# Substitutions in a minibinder against a Lactobacillales alpha/beta hydrolase

The starting design is a 72-residue minibinder that lays one strand alongside a strand of its target, an alpha/beta hydrolase from Lactobacillales, and rests a helix against a target helix. The target sequence may represent a single domain of the protein.

Target: SPVLSITATKDKVLNQEAYQEAKQYLPERTEYVSINGGNHGGFGSYGEQKGDGEAEISNADQQTVIVNTLENWLKKLK

Starting binder: DYVKVKIGGEDPPYEIAREGDRISIYVADPGDEPTRYRRQYDFPPGSELERVLAEVPPPARDFLRRLLPLFD

Co-folded model of the target and the binder:
């Protein structure tokens, strides 16, 4: 079962220990993509969150990278 | 015939899965403090995009409008 996991290099809200531990329970062929310069707030509807890292790209740019990443990944599955 | 994307790591703000002929969307509830339980929205094949978006929280609609067509 294909899984794509997208994270961001400036995300300080994500529980890194839980994220790393969870990898053992995901399918071996899981693809992990980390968006350079994105943060937790750039993933969606929450706006800025306390304790987050400082983004190096805009929220709009981060969302565009996410769309492109997903589109490319889905094409590889075909 | 199963695919899943996790947008934001473990327990992510958005998760979208296609299982056979269904698309399932998990969206973290907006608010002062996100909950651990995400709301799940399931849609049968042929569902119109704007009807789907009307069921999800308003802040998620613009981003999901860009993501959901990719699963067609």
């Amino acid at each position: 079962s294909p899984v794509l996991s997208i994270t961001a290099t400036k995300d300080k809200v994500l529980n890194q220990e839980a994220y790393q531990e969870a990898k053992q329970y995901l399918p071996e062929r899981t693809e992990y993509v980390s968006i350079n310069g994105g943060n937790h707030g750039g993933f969606g509807s929450y706006g800025e969150q306390k304790g987050d890292g400082e983004a190096e790209i805009s929220n709009a740019d981060q969302q565009t990278v996410i769309v492109n990443t997903l589109e490319n990944w889905l094409k590889k599955l075909k | 015939d199963y695919v899943k994307v996790k947008i934001g790591g473990e327990d992510p703000p958005y998760e979208i899965a296609r299982e056979g002929d269904r698309i399932s969307i998990y969206v973290a509830d907006p608010g002062d403090e996100p909950t651990r339980y995400r709301r799940q929205y399931d849609f049968p094949p042929g569902s119109e995009l704007e009807r789907v978006l009307a069921e999800v929280p308003p802040p998620a609609r613009d981003f999901l409008r860009r993501l959901l067509p990719l699963f067609d």

All structures and outcomes here come from prediction, and none reflects a measured affinity.

The binder's first strand and the loop after it pair with target P2, L4 and I6 through backbone hydrogen bonds from K4, K6, G8 and G9. Between these, binder V3, V5 and I7 point into a hydrophobic surface that includes target F43, I66, L70 and W73. The binder's second helix presents F63, R66, L67, L70 and F71 to the target helix spanning Q63 to E71. Binder P13, Y14, A28 and P59 meet the target segment from H40 to Y46.

Each trial modifies the baseline, meaning the best design so far, and is compared with it. Below, target residues are always identified as such, and all others belong to the binder.

1. Predicted engagement of the target by the I7->T variant wanes sharply. I7, on the first strand, lies against target F43 and I66, whereas threonine reaches only target F43. Nearby, V5 loses target L4 and I6, and G9 loses its backbone bond to target I6. A smaller side chain bearing a hydroxyl probably suits this hydrophobic site poorly.

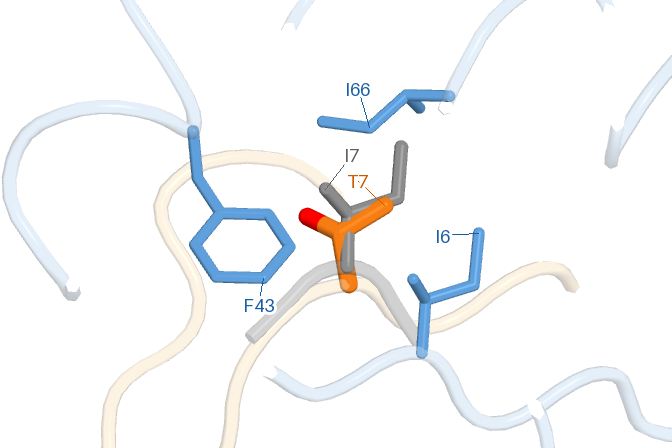
I7->T beside target I6, F43 and I66, with the old side chain gray, the new one orange and target residues blue. Here and below, any dashes link polar atoms that lie close in one sampled model; some don't hold up in repeat predictions, and the text doesn't count them.

2. P13->V renders the binder more potent at binding the target, as modelled. Proline, on the second strand, touches target H40, while valine meets the aromatic rings of target F43 and Y46. The gain comes although G9 loses its bond to target I6 and Y14 leaves target F43. Either the new nonpolar contact or a residue better suited to a strand could be responsible. V13 joins the baseline.

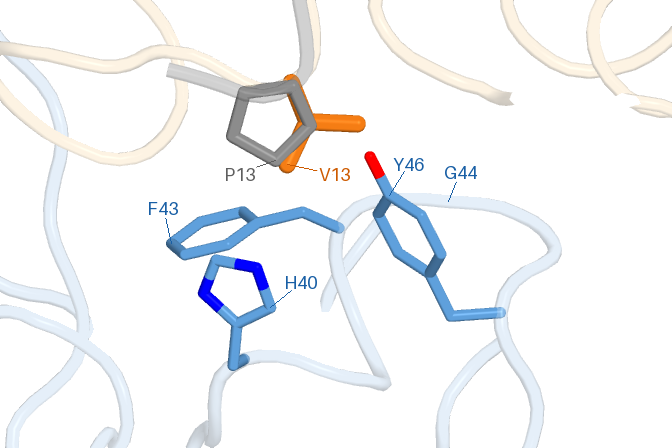
P13->V with target H40, F43, G44 and Y46.

3. The predicted binding verdict for F63->Y + L70->I is a worsening. On the second helix, tyrosine retains target Q63 and I66, adds target F43 and G44, and hydrogen-bonds to the backbone of target G42. I70 keeps target L70 and E71 and adds target V67. The extra contacts do not explain the decline, and neither substitution can be singled out.

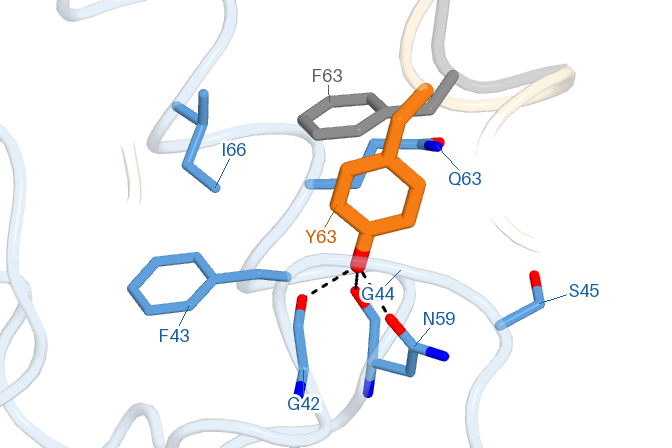
F63->Y among target G42, F43, G44, Q63 and I66.

4. When G8->V + P59->Q is introduced, the complex is predicted to be much weaker. In the baseline, loop residue G8 bonds to the backbone of target I6, and P59 on the second helix grazes target S45. The variant cannot be placed reliably, so its contacts are unknown. Valine may crowd the end of the strand pairing, but glutamine could also contribute.

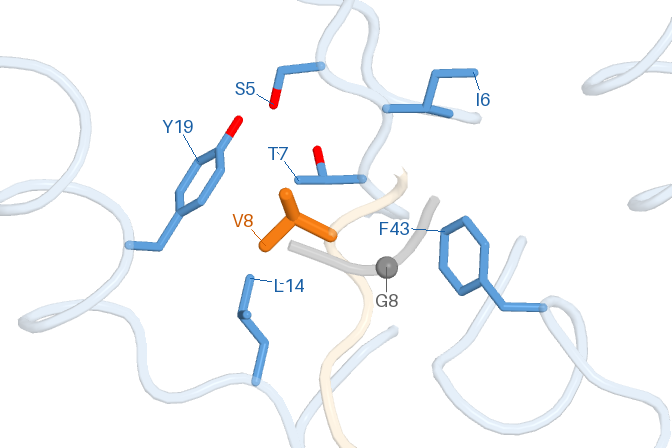
G8->V near target S5, I6, T7, L14 and Y19.

5. Modelled engagement by the K6->L variant persists about unchanged, so the baseline keeps K6. The backbone bonds to target L4 and I6 survive, while the side chain trades target V3 for target L26. Since strand pairing works through the main chain, the lysine's charge appears dispensable.

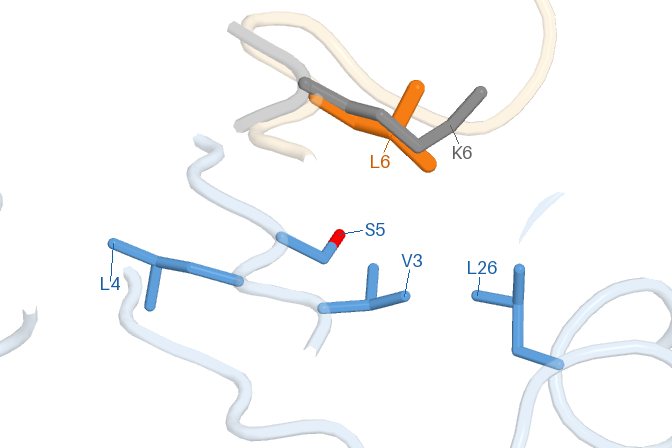
K6->L alongside target V3, L4, S5 and L26.

6. F71->E renders the binder far less potent in predicted binding. F71, at the end of the second helix, rests against target L70, and the glutamate variant has no dependable bound arrangement. The likely cause is that a carboxylate gives up the ring's hydrophobic contact and is costly to bury beside a leucine.

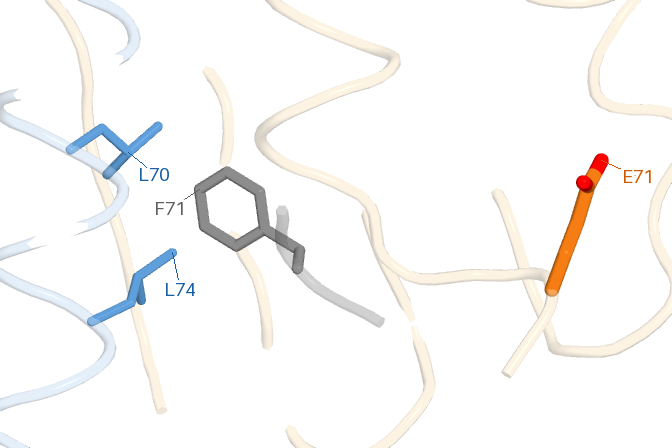
F71->E near target L70 and L74, with the variant laid onto the earlier design's pose.

7. The computed verdict on F63->L + F71->L is poorer binding. L63 still meets target Q63 and I66, and L71 keeps target L70 while adding target L74. On the first strand, however, V5 loses target I6 and L70, and I7 loses target I66. Leucines may fill the interface less well than the larger rings, though their separate effects are unresolved.

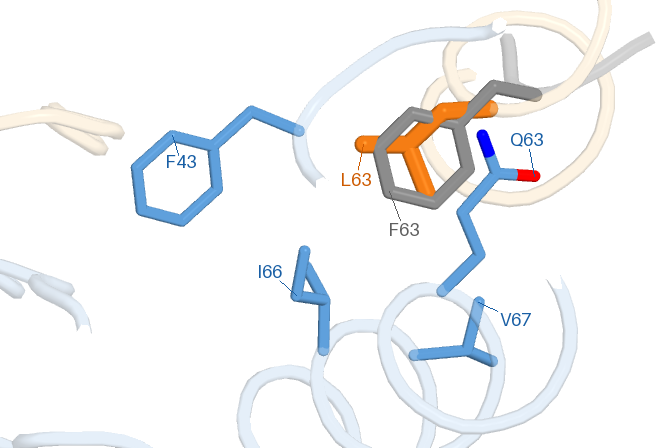
F63->L facing target F43, Q63, I66 and V67.

8. With P59->E + F63->L introduced, the modelled complex is weaker. Where proline only brushes target S45, glutamate forms a backbone bond with it and also lies against target Y46. L63 keeps the phenylalanine's partners, target Q63 and I66. These contacts leave the result unexplained, although losing proline's rigidity or the aromatic bulk is a plausible cost.

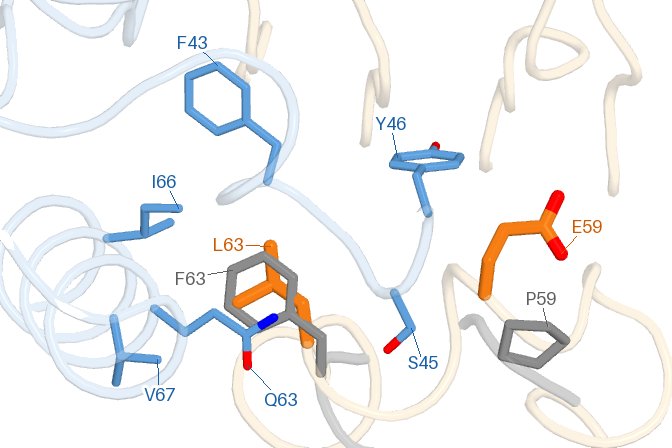
P59->E + F63->L with target F43, S45, Y46, Q63 and I66.

9. Computed engagement by the I7->R variant falls steeply. Isoleucine sits against target F43 and I66, but with arginine no trustworthy placement emerges. Together with the threonine result, this suggests that the site needs a nonpolar side chain, since a small polar residue and a long charged one both fare badly.

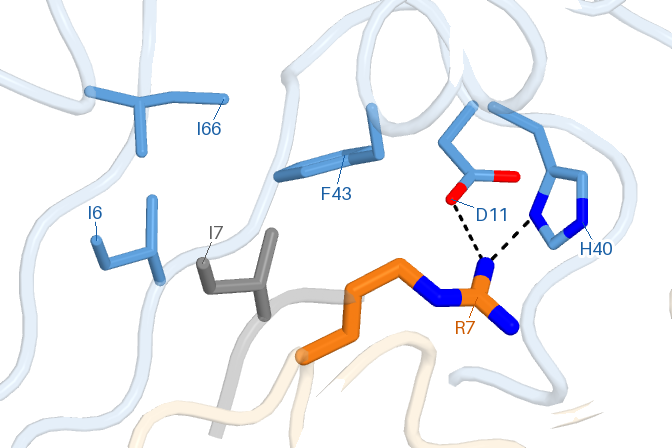
I7->R amid target I6, D11, H40, F43 and I66.

10. K6->N + R66->T is expected to make the binder much less potent. N6 preserves the backbone bonds to target L4 and I6 but loses contact with target V3. On the second helix, T66 still touches target V67 but lacks arginine's hydrogen bond to target T64. That missing bond and asparagine's low preference for strands are both possible causes.

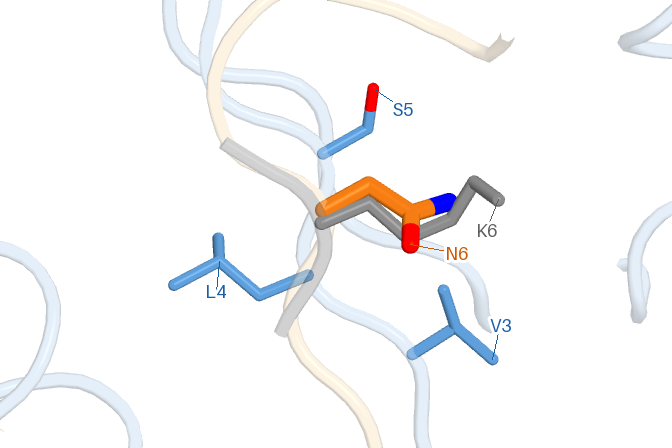
K6->N next to target V3, L4 and S5.

11. For K4->P + D72->Q, the predicted verdict is worse binding. P4 touches target V3 and keeps the backbone bond to target L4, but the bond to target P2 disappears, as expected for a residue with no amide hydrogen. At the chain's end, D72 skims target K78, while Q72 has no lasting partner. Interrupted strand pairing seems the likelier cause, though it is not isolated.

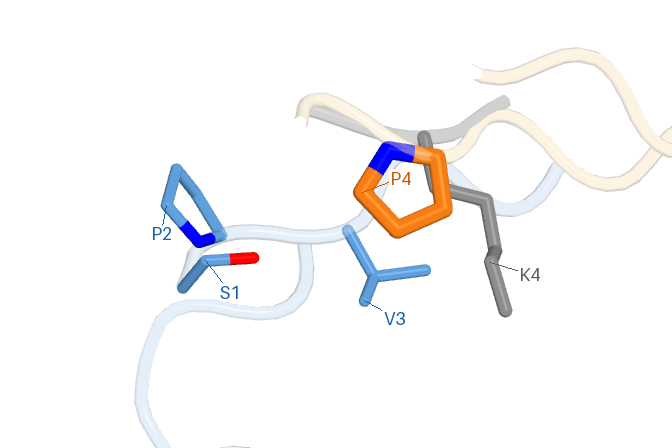
K4->P opposite target S1, P2 and V3.

12. When G8->V + R66->L is introduced, the computed complex is far weaker. G8 normally bonds to the backbone of target I6, and R66 bonds to target T64 while leaning on target V67. The variant's position is too uncertain to assign contacts. Both designs carrying V8 so far share this behavior, which casts suspicion on it, but leucine also removes the hydrogen-bonding group at position 66.

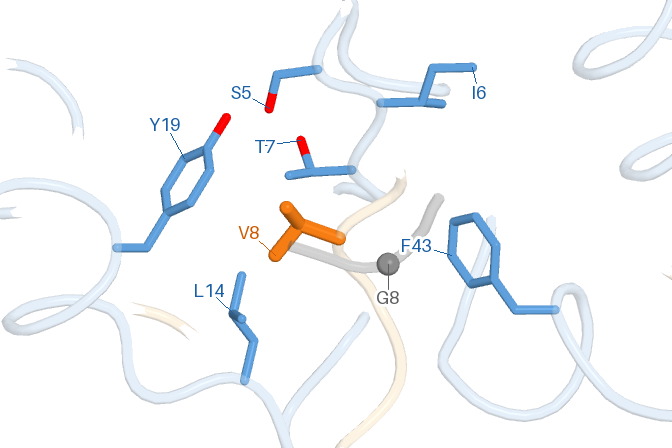
G8->V with target I6, T7, L14, Y19 and F43.

13. Predicted engagement by the R66->Y variant wanes. The hydrogen bond to target T64 is lost, and contact with target V67 becomes marginal. Arginine's long, flexible chain probably delivers a polar tip to the target helix in a way the rigid ring cannot. This also fits the declines in the paired trials containing T66 and L66.

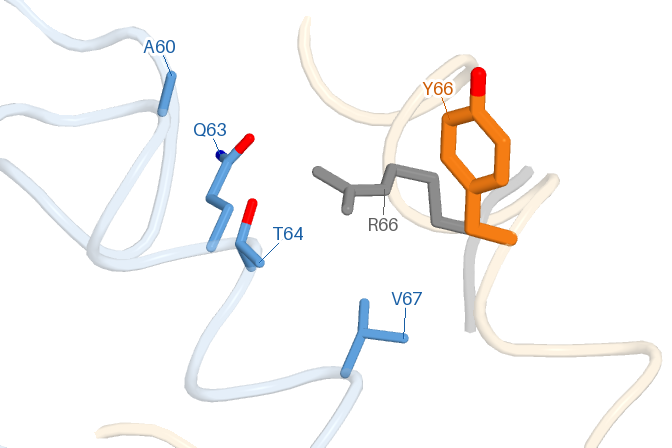
R66->Y beside target A60, Q63, T64 and V67.

14. Y2->A leaves the binder's modelled potency about the same, and Y2 stays in the baseline. Tyrosine lies against target S1, whereas alanine makes only glancing contact with target S1 and P2. The ring sits at the edge of the interface and apparently contributes little.

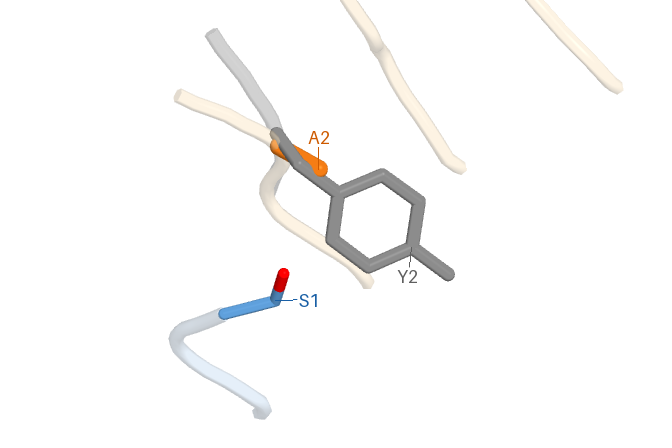
Y2->A next to target S1.

15. The computed binding verdict for D29->F + L67->F is roughly steady, and neither is carried forward. Loop residue 29 exchanges a hydrogen bond to the backbone of target S45 for contact with target Y46. F67 extends beyond leucine's partner, target V67, to target I66 and L70, while V5 loses target I6 and L70. Gains and losses may cancel.

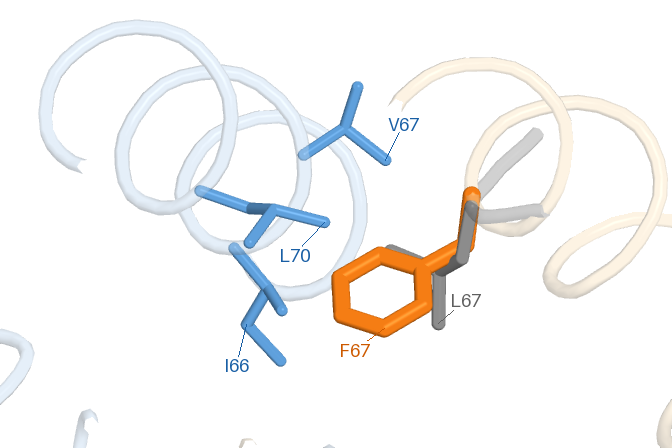
L67->F against target I66, V67 and L70.

16. When V13->A is introduced, the predicted complex is essentially no different, so V13 remains. Alanine keeps target F43 but no longer reaches target Y46, which P59 now touches. Valine's earlier advantage therefore probably comes from removing proline or meeting target F43, more than from its additional bulk.

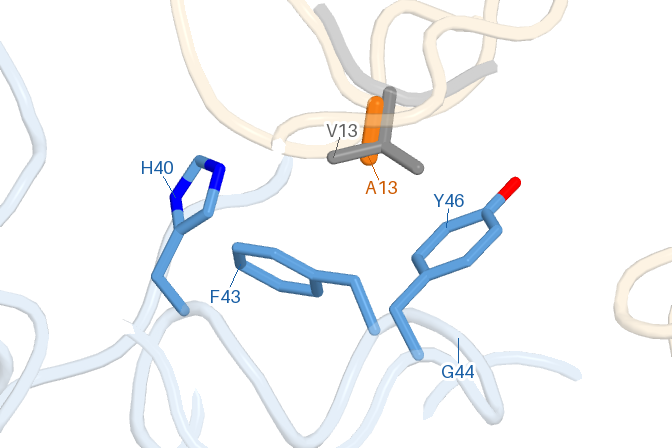
V13->A with target H40, F43, G44 and Y46.

17. Modelled engagement by the I7->Y + F63->Q variant drops greatly. Y7 retains target F43 and I66 and adds target I6. The new glutamine bonds to the backbone of target Q63 but gives up target I66. Further along the interface, K4 loses its backbone bonds to target P2 and L4, and V3 leaves target P2. The bulky tyrosine may lever the strand away, or glutamine may cover the hydrophobic surface poorly.

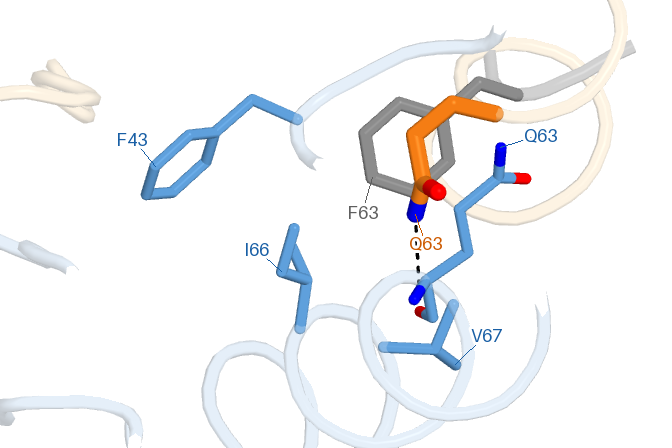
F63->Q among target F43, Q63, I66 and V67.

18. K6->I + L70->V renders the binder more potent in predicted binding. Both positions keep their partners: I6 touches target V3 and pairs with target L4 and I6, and V70 meets target L70 and E71. Elsewhere, V3 gains target L74, and Y14 contacts target F43 and bonds to its backbone, while I7 loses target I66 and R66 loses target V67. Beta-branched isoleucine might steady the strand better than lysine or leucine, but the smaller V70 could equally help the helix settle. Both join the baseline.

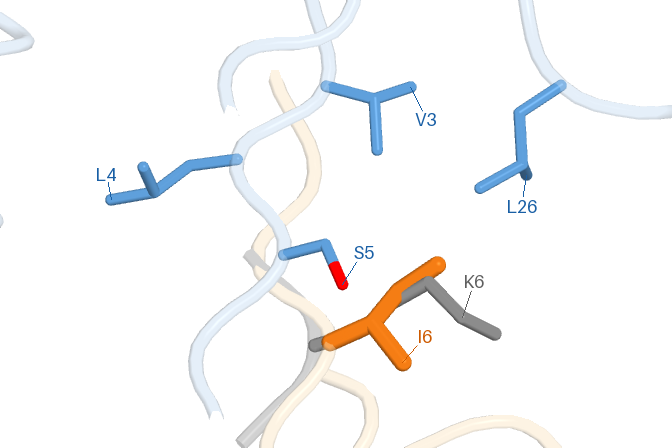
K6->I alongside target V3, L4, S5 and L26.

19. The predicted verdict on P59->E is worse binding. In this baseline, P59 already bonds to the backbone of target S45 and lies against target S45 and Y46, and glutamate does the same. The losses occur elsewhere, as P30 leaves target H40 and Q49, and V3 leaves target L74. Proline's rigidity may help position the surrounding structure, consistent with the declines in both earlier trials that replace it.

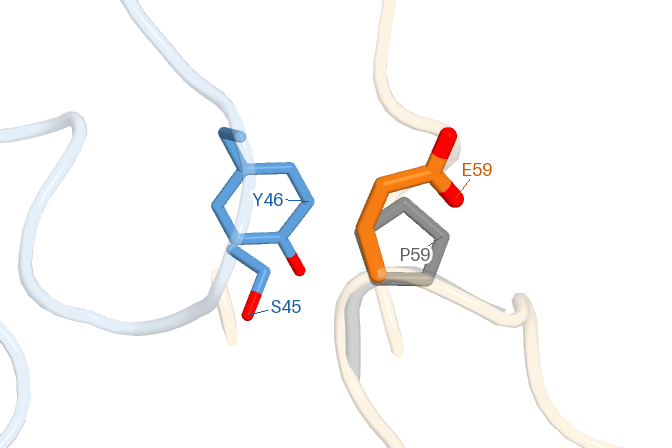
P59->E beside target S45 and Y46.

The best design is that of trial 18, carrying K6->I + P13->V + L70->V. It is predicted to bind far better than the starting design, and its interface is modelled with confidence.

Final binder: DYVKVIIGGEDPVYEIAREGDRISIYVADPGDEPTRYRRQYDFPPGSELERVLAEVPPPARDFLRRLLPVFD

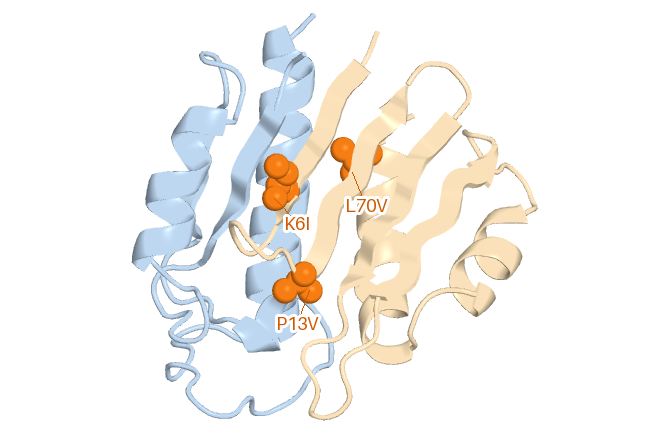
The whole final complex, with the target pale blue, the binder pale orange and side chains that differ from the start as orange spheres.

The predictions favor a binder that pairs its backbone with target P2, L4 and I6 and covers the adjoining hydrophobic surface with V3, V5 and I7. Position 7 does best with isoleucine and tolerates neither threonine nor arginine. Position 6 accepts lysine, leucine or isoleucine, with the improvement seen for isoleucine and V70 together. Proline at 4 and valine at 8 look best avoided, although both appear only in paired substitutions. Position 2 can do without its ring.

Around target F43 to Y46, the predictions favor a small nonpolar residue, valine or alanine, over proline at position 13, yet prefer proline at 59. Against the target helix, they favor arginine at 66 to reach target T64, nonpolar residues at 67 and 70, and phenylalanine at 71, where glutamate is very costly. Every variant replacing F63 fares worse, though each also carries another substitution. Overall, the predictions reward intact strand pairing and nonpolar side chains on the hydrophobic surface, and additional contacts alone are no assurance of a better design.